Mutating a minibinder against a bacterial DUF2267 protein

The surface covered by this binder lay on a bacterial DUF2267 domain-containing protein and consisted of two helical stretches and the loop between them. The helices offered alanine, leucine and valine side chains with charged residues among them, while the loop was rich in aspartate and glutamate. The binder was a helical miniprotein of 64 residues. Every structure and binding outcome described here was predicted by computation, and none was measured.

Target sequence: MAMHVAAFEKTIEKSNAWIRELMQDLEWNDPQRAYRALRVVLHALRDHLPLGETAQLGAQLPMLLRGLYFEGWRPADRLAKERHEADFLLRVAEYFDNDSELETVGDLSRMVSAVFRILSRHVSRGEIADIVHLLPRELREYWA

Starting binder sequence: MSEVNYLRLVKFIEKDKKDNPKLAAKMAKILKKKVKKNIKSPEDEEAYEKLEQFLEDYAKEQAQ

Here is the predicted structure of the unmutated complex.
Amino acid sequence: MAMHVAAFEKTIEKSNAWIRELMQDLEWNDPQRAYRALRVVLHALRDHLPLGETAQLGAQLPMLLRGLYFEGWRPADRLAKERHEADFLLRVAEYFDNDSELETVGDLSRMVSAVFRILSRHVSRGEIADIVHLLPRELREYWA
Amino acid sequence: MSEVNYLRLVKFIEKDKKDNPKLAAKMAKILKKKVKKNIKSPEDEEAYEKLEQFLEDYAKEQAQ
């Protein structure tokens, strides 16, 4: 008996579309690497946003990516005192700790900006504006 | 997976000194504070010392 749930197939399709967009933007050929990049940047956002904004962003993600976004989340532990671009980037580098191909701060910045651009294409303008104002000011240009 | 590899992060910062020195220095300052609070091994001590040297070198370059 073949079991077919349209919502599951659709979220896989949407999630893969985001991965392909990220690969195109970064000029990467490895979808697993793009998946890890998306995962760690979403986790860094989740951990740097207030609880309510974390939930609001999650509500606009494809269902499968929403699950990924909340995976391993410890909200009581994560109200960050981190107020600068360097804090955010260091957190992303820390989360991306098993990727030997990400070699420089410049590579890291390009990766983060590419993920932010994907979010800007799929998440409402109002939500993106809220996120931009809640993150370190120096990251604003990453969203362009 | 449970512990941060501070030496890897230091190498990451050091590789970009030439192209993004100001941001690398900011990251080094932040990481130095984190390492100081969490020294548990000789590798952590080595990371701390490398960050001090990095920041000292950066300060000398800025004095020109």
């Amino acid at each position: 008996m073949a079991m077919h749930v349209a919502a599951f197939e659709k979220t896989i399709e949407k999630s893969n579309a985001w991965i392909r967009e990220l690969m195109q933007d970064l000029e990467w050929n490895d979808p697993q690497r793009a998946y890890r990049a998306l995962r760690v940047v979403l986790h860094a956002l989740r951990d740097h946003l207030p609880l309510g904004e974390t939930a609001q962003l999650g509500a606009q993600l494809p269902m499968l990516l929403r699950g990924l976004y909340f995976e391993g989340w410890r909200p009581a532990d994560r109200l960050a005192k981190e107020r600068h671009e360097a804090d955010f980037l260091l957190r992303v580098a820390e989360y991306f700790d098993n990727d030997s191909e990400l070699e420089t701060v410049g590579d890291l910045s390009r990766m983060v900006s590419a993920v932010f651009r994907i979010l800007s294409r799929h998440v409402s303008r109002g939500e993106i504006a809220d996120i931009v104002h809640l993150l370190p000011r120096e990251l604003r240009e990453y969203w362009a | 997976m449970s512990e941060v590899n501070y030496l890897r992060l230091v190498k990451f910062i050091e590789k970009d000194k030439k192209d993004n020195p100001k941001l690398a220095a900011k990251m080094a300052k932040i990481l130095k504070k984190k390492v100081k609070k969490n020294i548990k091994s000789p590798e952590d001590e080595e990371a701390y010392e490398k960050l001090e040297q990095f920041l000292e070198d950066y300060a000398k370059e800025q004095a020109q």

In the starting model, the binder's first helix ran along the target loop and its flanks. Binder R8 hydrogen-bonded to the backbone of target A93, and binder L9, F12, K15 and D16 lined a strip from target A93 to V105. From the second helix, binder L23, M27, I30 and L31 covered the patch around target A86, L89 and L90, while binder K34 formed salt bridges with target E82 and E94.

Each round mutated the best design so far, called the parent, and was judged against it. Minor contacts sometimes varied between models even where a residue was unchanged.

Round 1. N20H, in the loop between the binder's first two helices, gave a predicted gain. The asparagine had only grazed target G106, whereas the histidine rested against target V105. Its ring probably offered the valine a broader surface than the small amide could. Other contacts shifted too: binder L9 reached target E94, while binder F12, K15 and L23 lost their packing against target L102, E103 and L89, respectively. The H20 design became the parent.

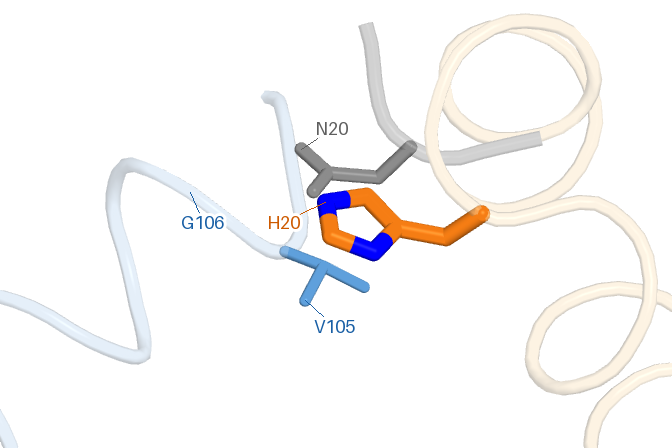
Binder mutation N20H is shown with target V105 and G106, the old side chain in gray, the new one in orange and the target residues in blue. Throughout, dashed lines are the polar contacts of just the one model drawn; a bond that most other predictions lack is treated as absent in the text.

Round 2. K15R, in the first helix, left the prediction about the same. The lysine had formed a salt bridge with target E103, and the arginine instead lay against that residue and hydrogen-bonded to its backbone. One way of holding the glutamate seemed to have replaced another of similar worth, and the parent was retained.

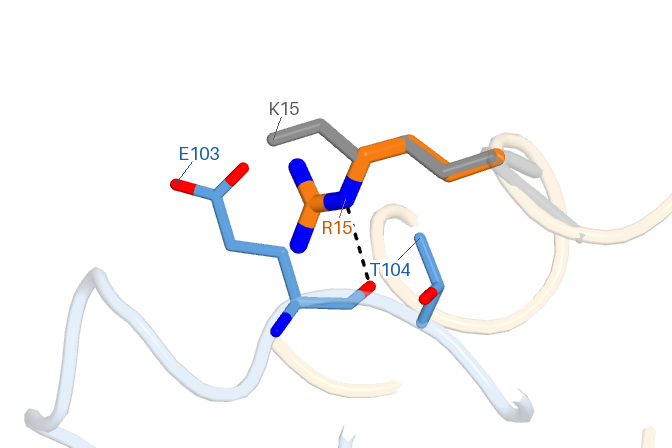
Binder mutation K15R is shown beside target E103 and T104.

Round 3. D16N, one position further along the helix, made no appreciable difference to the calculation. Aspartate and asparagine both touched target T104 and V105 and hydrogen-bonded to the V105 backbone. Elsewhere, binder M27 picked up target L89. Because the two side chains have nearly the same shape, the result suggested that the negative charge itself mattered little here. The mutation was not kept.

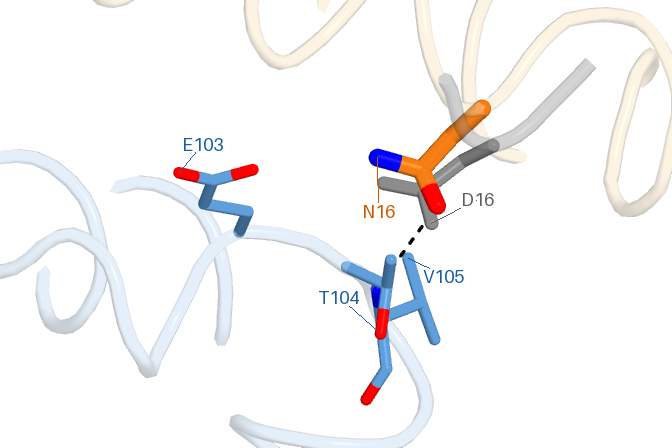
Binder mutation D16N appears with target E103, T104 and V105.

Round 4. H20F, in the binder loop, came out level with the parent. Phenylalanine leaned on target V105 just as histidine had. Either flat ring apparently served at this stage, with no evident need for the histidine's nitrogens and no reward for a more hydrophobic group. Histidine stayed.

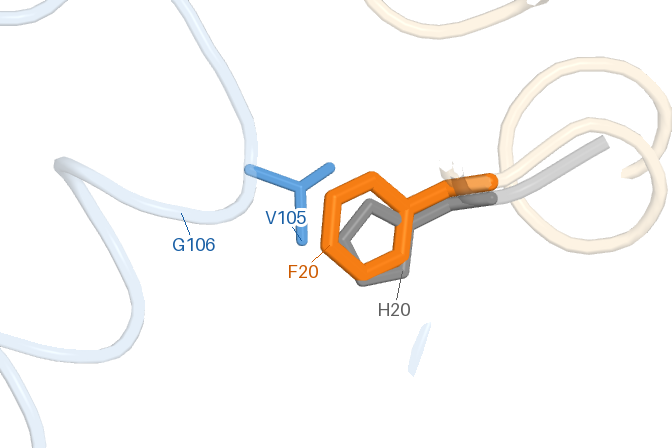
Binder mutation H20F is drawn with target V105 and G106.

Round 5. F12M, in the first helix, was neither favored nor disfavored by the calculation. Both side chains contacted target E103, T104 and V105, but methionine gave up target A93 and L108 and found L102. Binder K15 also gained packing against target E103, binder D16 a hydrogen bond to the target G106 backbone, and binder M27 a contact with target L89, while binder H20 left target V105. These exchanges appeared to cancel, and the parent was unchanged.

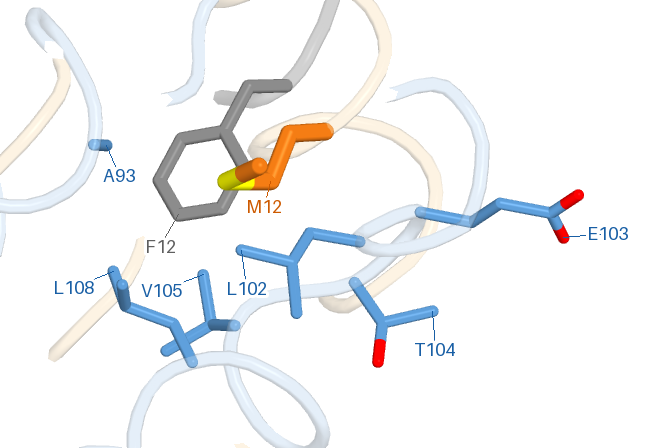
Binder mutation F12M is shown among target A93, L102, E103, T104, V105 and L108.

Round 6. H20M+L23K, spanning the binder's loop and second helix, produced a large predicted loss. Where the histidine had rested on target V105, methionine only brushed V105 and G106. The lysine kept the leucine's contact with target V105 and formed a salt bridge with target E85, but no longer covered target A86. Thinner nonpolar packing may have outweighed the new charge pair, although the loss could not be assigned to either mutation alone. Both were dropped.

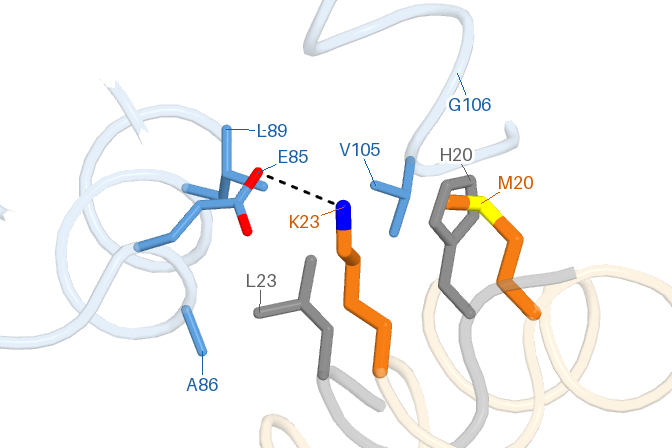
Binder mutations H20M+L23K appear with target E85, A86, L89, V105 and G106.

Round 7. L31K, in the second helix, was strongly disfavored by the calculation. The leucine had made only glancing contact with target L90 in the parent, yet with lysine the binder could not be placed reliably on the target. So slight a contact did not explain the result. One possibility was that the leucine supported the binder's own helical packing, a role poorly suited to a charged side chain. Leucine was retained.

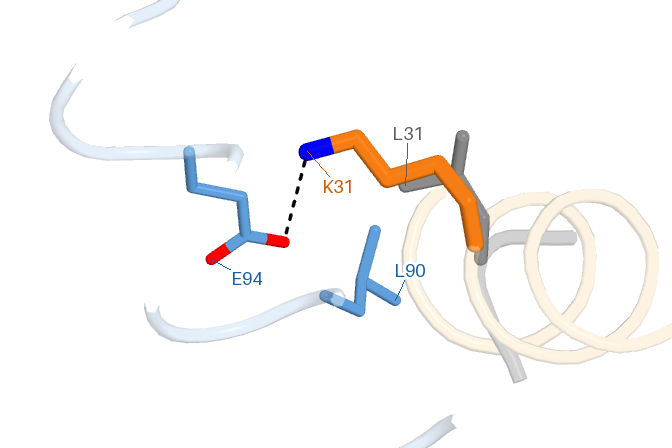
Binder mutation L31K is drawn with target L90 and E94.

Round 8. V4H+R8I, near the binder's N-terminus, led to a predicted loss. The valine had touched target E94, whereas histidine found no lasting partner. Isoleucine lay against target D97 and N98, but its hydrocarbon side chain could not replace the arginine's hydrogen bonds to the backbone of target D97 and D99. Losing those bonds was a plausible cause, though the change at binder position 4 could also have contributed. Neither mutation was carried forward.

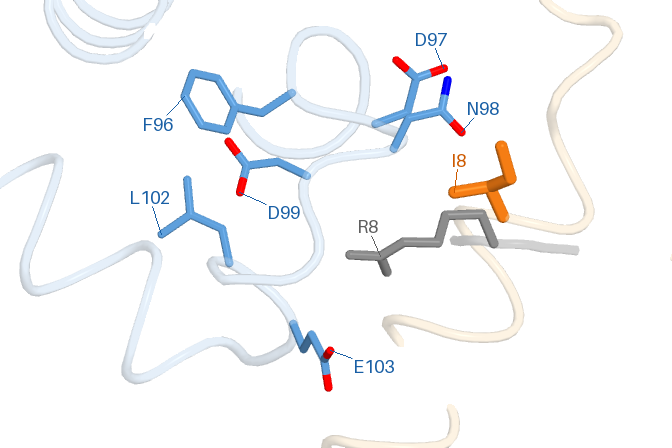
Binder mutation R8I is shown with target F96, D97, N98, D99, L102 and E103.

Round 9. L23M, in the second helix, was disfavored by the calculation. Methionine met target E85, A86 and V105, as leucine had, and binder M27 even gained a contact with target V105. The contacts therefore offered no explanation. Branched leucine may simply have fitted the site better than a longer, more flexible chain, and it remained in the parent.

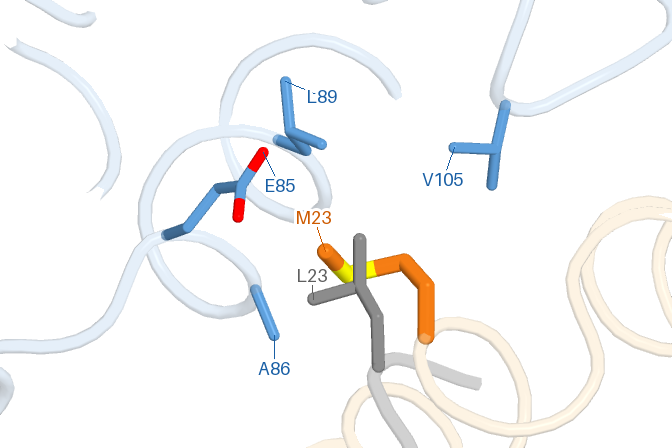
Binder mutation L23M appears beside target E85, A86, L89 and V105.

Round 10. D16S, in the first helix, was favored by the calculation. Serine gave up the aspartate's contact with target T104 but still touched target V105 and hydrogen-bonded to its backbone. Meanwhile, binder M27 gained packing against target L89 and V105. Since removing the charge with asparagine had changed little, size was the likelier reason: a shorter hydrogen-bonding group may have let the binder settle closer. This design, carrying D16S+N20H, became the parent.

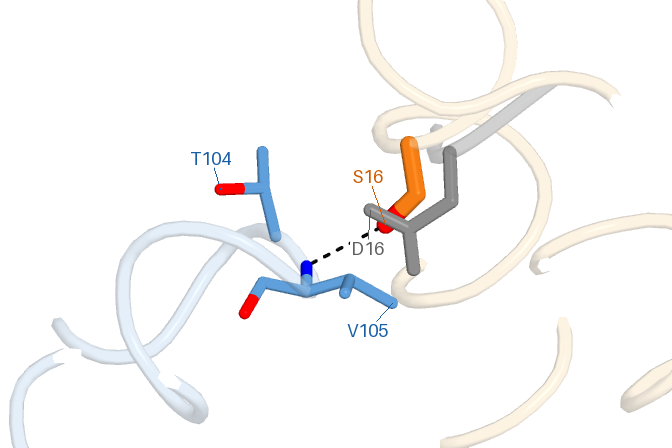
Binder mutation D16S is drawn with target T104 and V105.

Round 11. E3R+K34Y, at the binder's N-terminal end and in its second helix, brought a large predicted loss. The glutamate had scarcely reached target D97, and the arginine made no consistent contact. The lysine had formed a salt bridge with target E94, whereas tyrosine merely skimmed target A80 and D87. The missing salt bridge was the more visible explanation, but the two mutations were not tested separately. The parent stood.

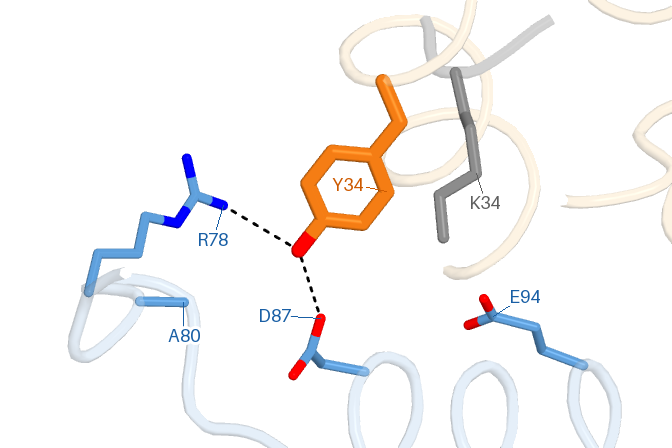
Binder mutation K34Y is shown with target R78, A80, D87 and E94.

Round 12. With L23R, in the second helix, the calculation returned a loss. Arginine maintained contact with target E85 and V105 and formed salt bridges with target E85 and E141, but it lost the leucine's contact with target A86. Exposed charge pairs often contribute little because water already solvates both partners well. Together with the methionine and lysine variants, this suggested that long, flexible side chains suited the position less well than leucine, which was kept.

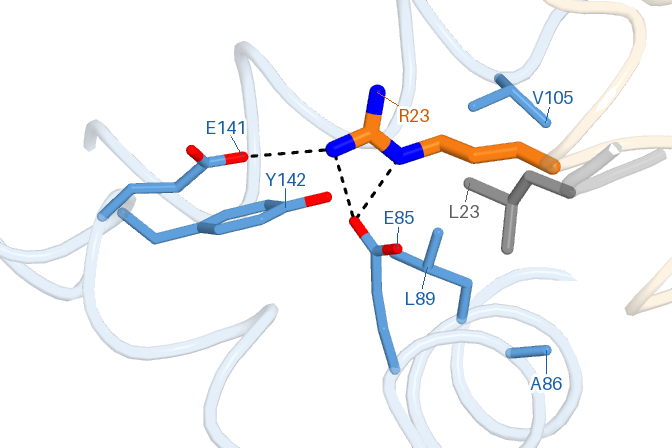
Binder mutation L23R appears with target E85, A86, L89, V105, E141 and Y142.

Round 13. F12M+K15R, on neighboring turns of the first helix, yielded a predicted gain. Methionine traded the phenylalanine's contacts with target A93 and L108 for L102, while staying against E103, T104 and V105. The lysine had hardly touched target E103 and T104 in this parent, whereas arginine lay along E103 and hydrogen-bonded to its backbone. Elsewhere, binder L9 lost target E94, binder H20 lost target V105, and binder K34 came near the like-charged target R91. Each mutation had been neutral alone, but those tests preceded D16S, so the gain could have reflected cooperation between the two, the presence of binder S16, or both. The pair was carried forward in the new parent.

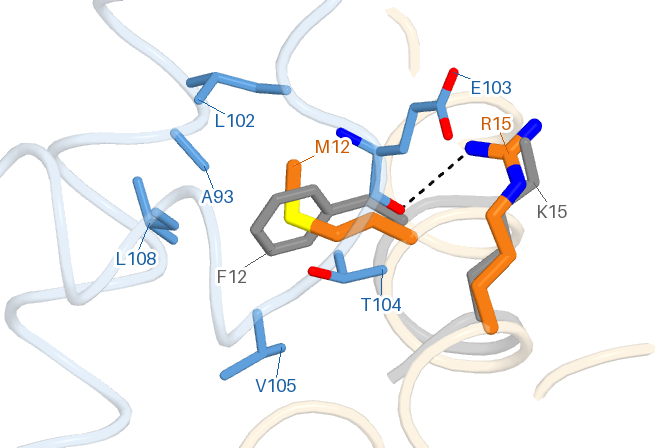
Binder mutations F12M+K15R are drawn with target A93, L102, E103, T104, V105 and L108.

Round 14. R8Q+I30Y, in the first and second helices, was heavily disfavored by the calculation. Glutamine lost the arginine's hydrogen bond to the target A93 backbone and only grazed target D97, N98 and D99. Tyrosine kept target A86 and hydrogen-bonded to target H84, but abandoned the isoleucine's contacts with target D87 and L90. Binder L23 also left target A86, although binder V4 and H20 regained target E94 and V105, respectively. Both helices seemed to have lost useful contacts, leaving each mutation's share uncertain, and neither was kept.

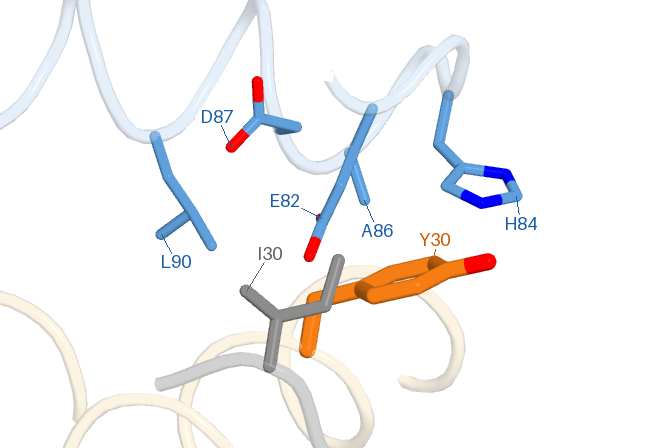
Binder mutation I30Y is shown beside target E82, H84, A86, D87 and L90.

Round 15. K26E, in the second helix, had essentially no predicted effect. Lysine and glutamate each made only marginal contact with target A86, and binder M12 lost its contact with target V105. Tolerance of a full charge reversal suggested that this position sat at the rim of the interface. The parent kept its lysine.

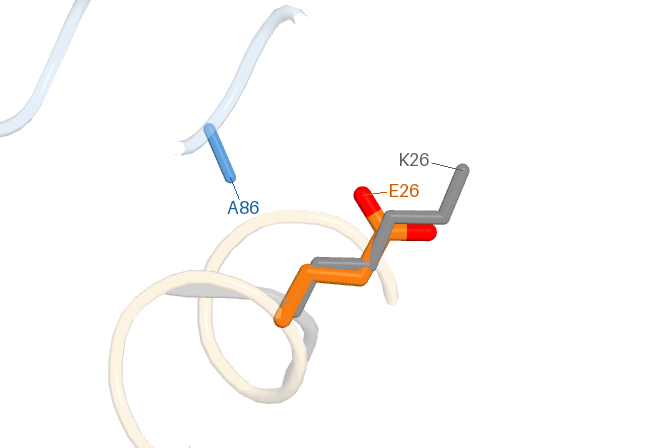
Binder mutation K26E appears with target A86.

Round 16. E56K, in the third helix, was neutral in the calculation. Neither side chain engaged the target in a sustained way, and a new contact between binder R8 and target N98 brought no evident benefit. The position was probably too far from the interface for its charge to matter, and the mutation was set aside.

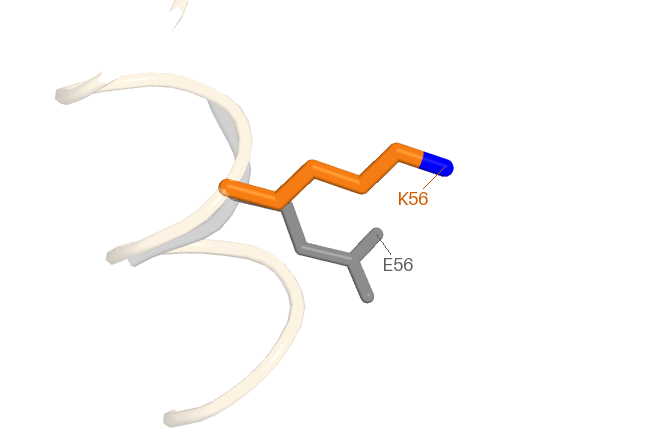
Binder mutation E56K is shown with no target residue near enough to be drawn.

Round 17. I30N, in the second helix, resulted in a predicted loss. Isoleucine had spread across target A86, D87 and L90, and asparagine replaced that packing with a hydrogen bond to D87. A polar group must shed water to form such a bond, so the return was probably too small to repay the lost nonpolar contact. Isoleucine stayed.

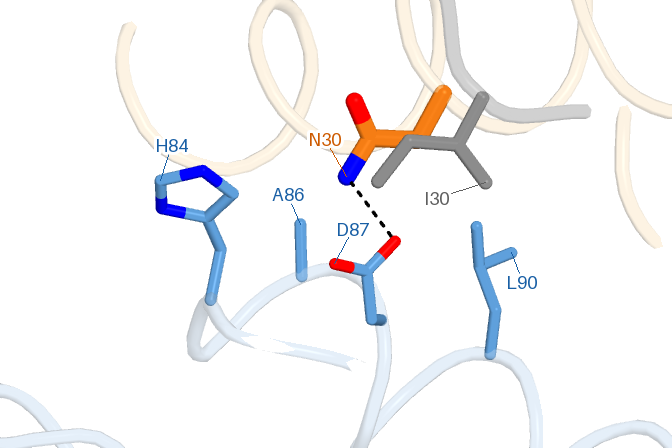
Binder mutation I30N is drawn with target H84, A86, D87 and L90.

Round 18. R8E+S16I, both in the first helix, gave a large predicted loss. In the parent, the arginine and serine had hydrogen-bonded to the backbone of target A93 and V105, respectively. The mutant had no dependable bound arrangement from which to read new contacts. Glutamate may have been repelled by the acidic target loop, and isoleucine would have added bulk while removing a hydroxyl, but these effects could not be separated. Both mutations were discarded.

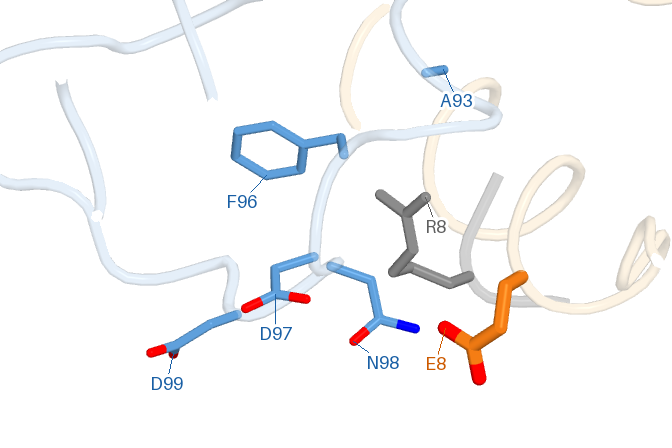
Binder mutation R8E is shown with target A93, F96, D97, N98 and D99.

The best design overall was the one from round 13, carrying F12M+K15R+D16S+N20H. It showed a large predicted gain over the starting binder, and its interface was modelled with confidence.

Final binder sequence: MSEVNYLRLVKMIERSKKDHPKLAAKMAKILKKKVKKNIKSPEDEEAYEKLEQFLEDYAKEQAQ

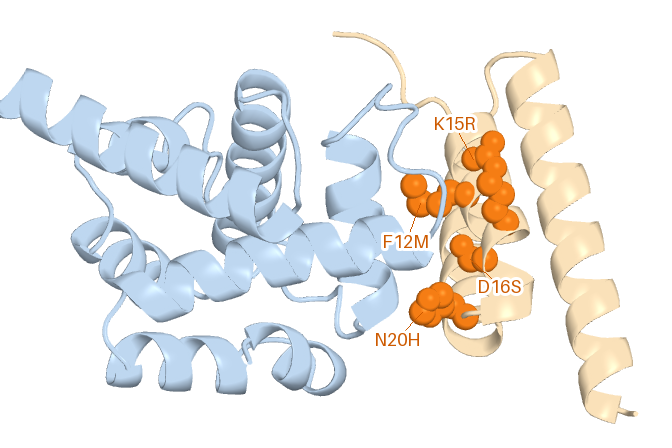
The whole final complex is shown with the target in pale blue, the binder in pale orange and the side chains that differ from the start as orange spheres.

Against this target, the predictions favored a binder that paired nonpolar packing with hydrogen bonds to exposed backbone. Along the first helix, that meant binder R8 at target A93, binder R15 at target E103, and a small hydrogen-bonding residue, binder S16, at target V105. Binder M12 lay along target L102 to V105 and was preferred to phenylalanine only in the company of R15 and S16. At binder position 20, a ring was preferred to asparagine, with histidine and phenylalanine about equal when compared. The histidine ended up against target G106.

On the second helix, the predictions favored keeping the branched hydrophobic binder residues L23, I30 and L31 over the patch around target A86 and L90. Binder M27 and, from the first helix, L9 completed the nonpolar face, though neither was varied. Binder K34 supplied a positive partner for target E94, but the case for keeping it, as for binder R8, came only from paired mutations. Charge reversals at binder positions 26 and 56 made little difference.

The changes to avoid, by these calculations, were long flexible side chains at binder position 23, polar or charged replacements at 30 and 31, and combinations that removed binder R8 or K34. New salt bridges and hydrogen bonds were not favored where they came at the expense of the second helix's nonpolar packing.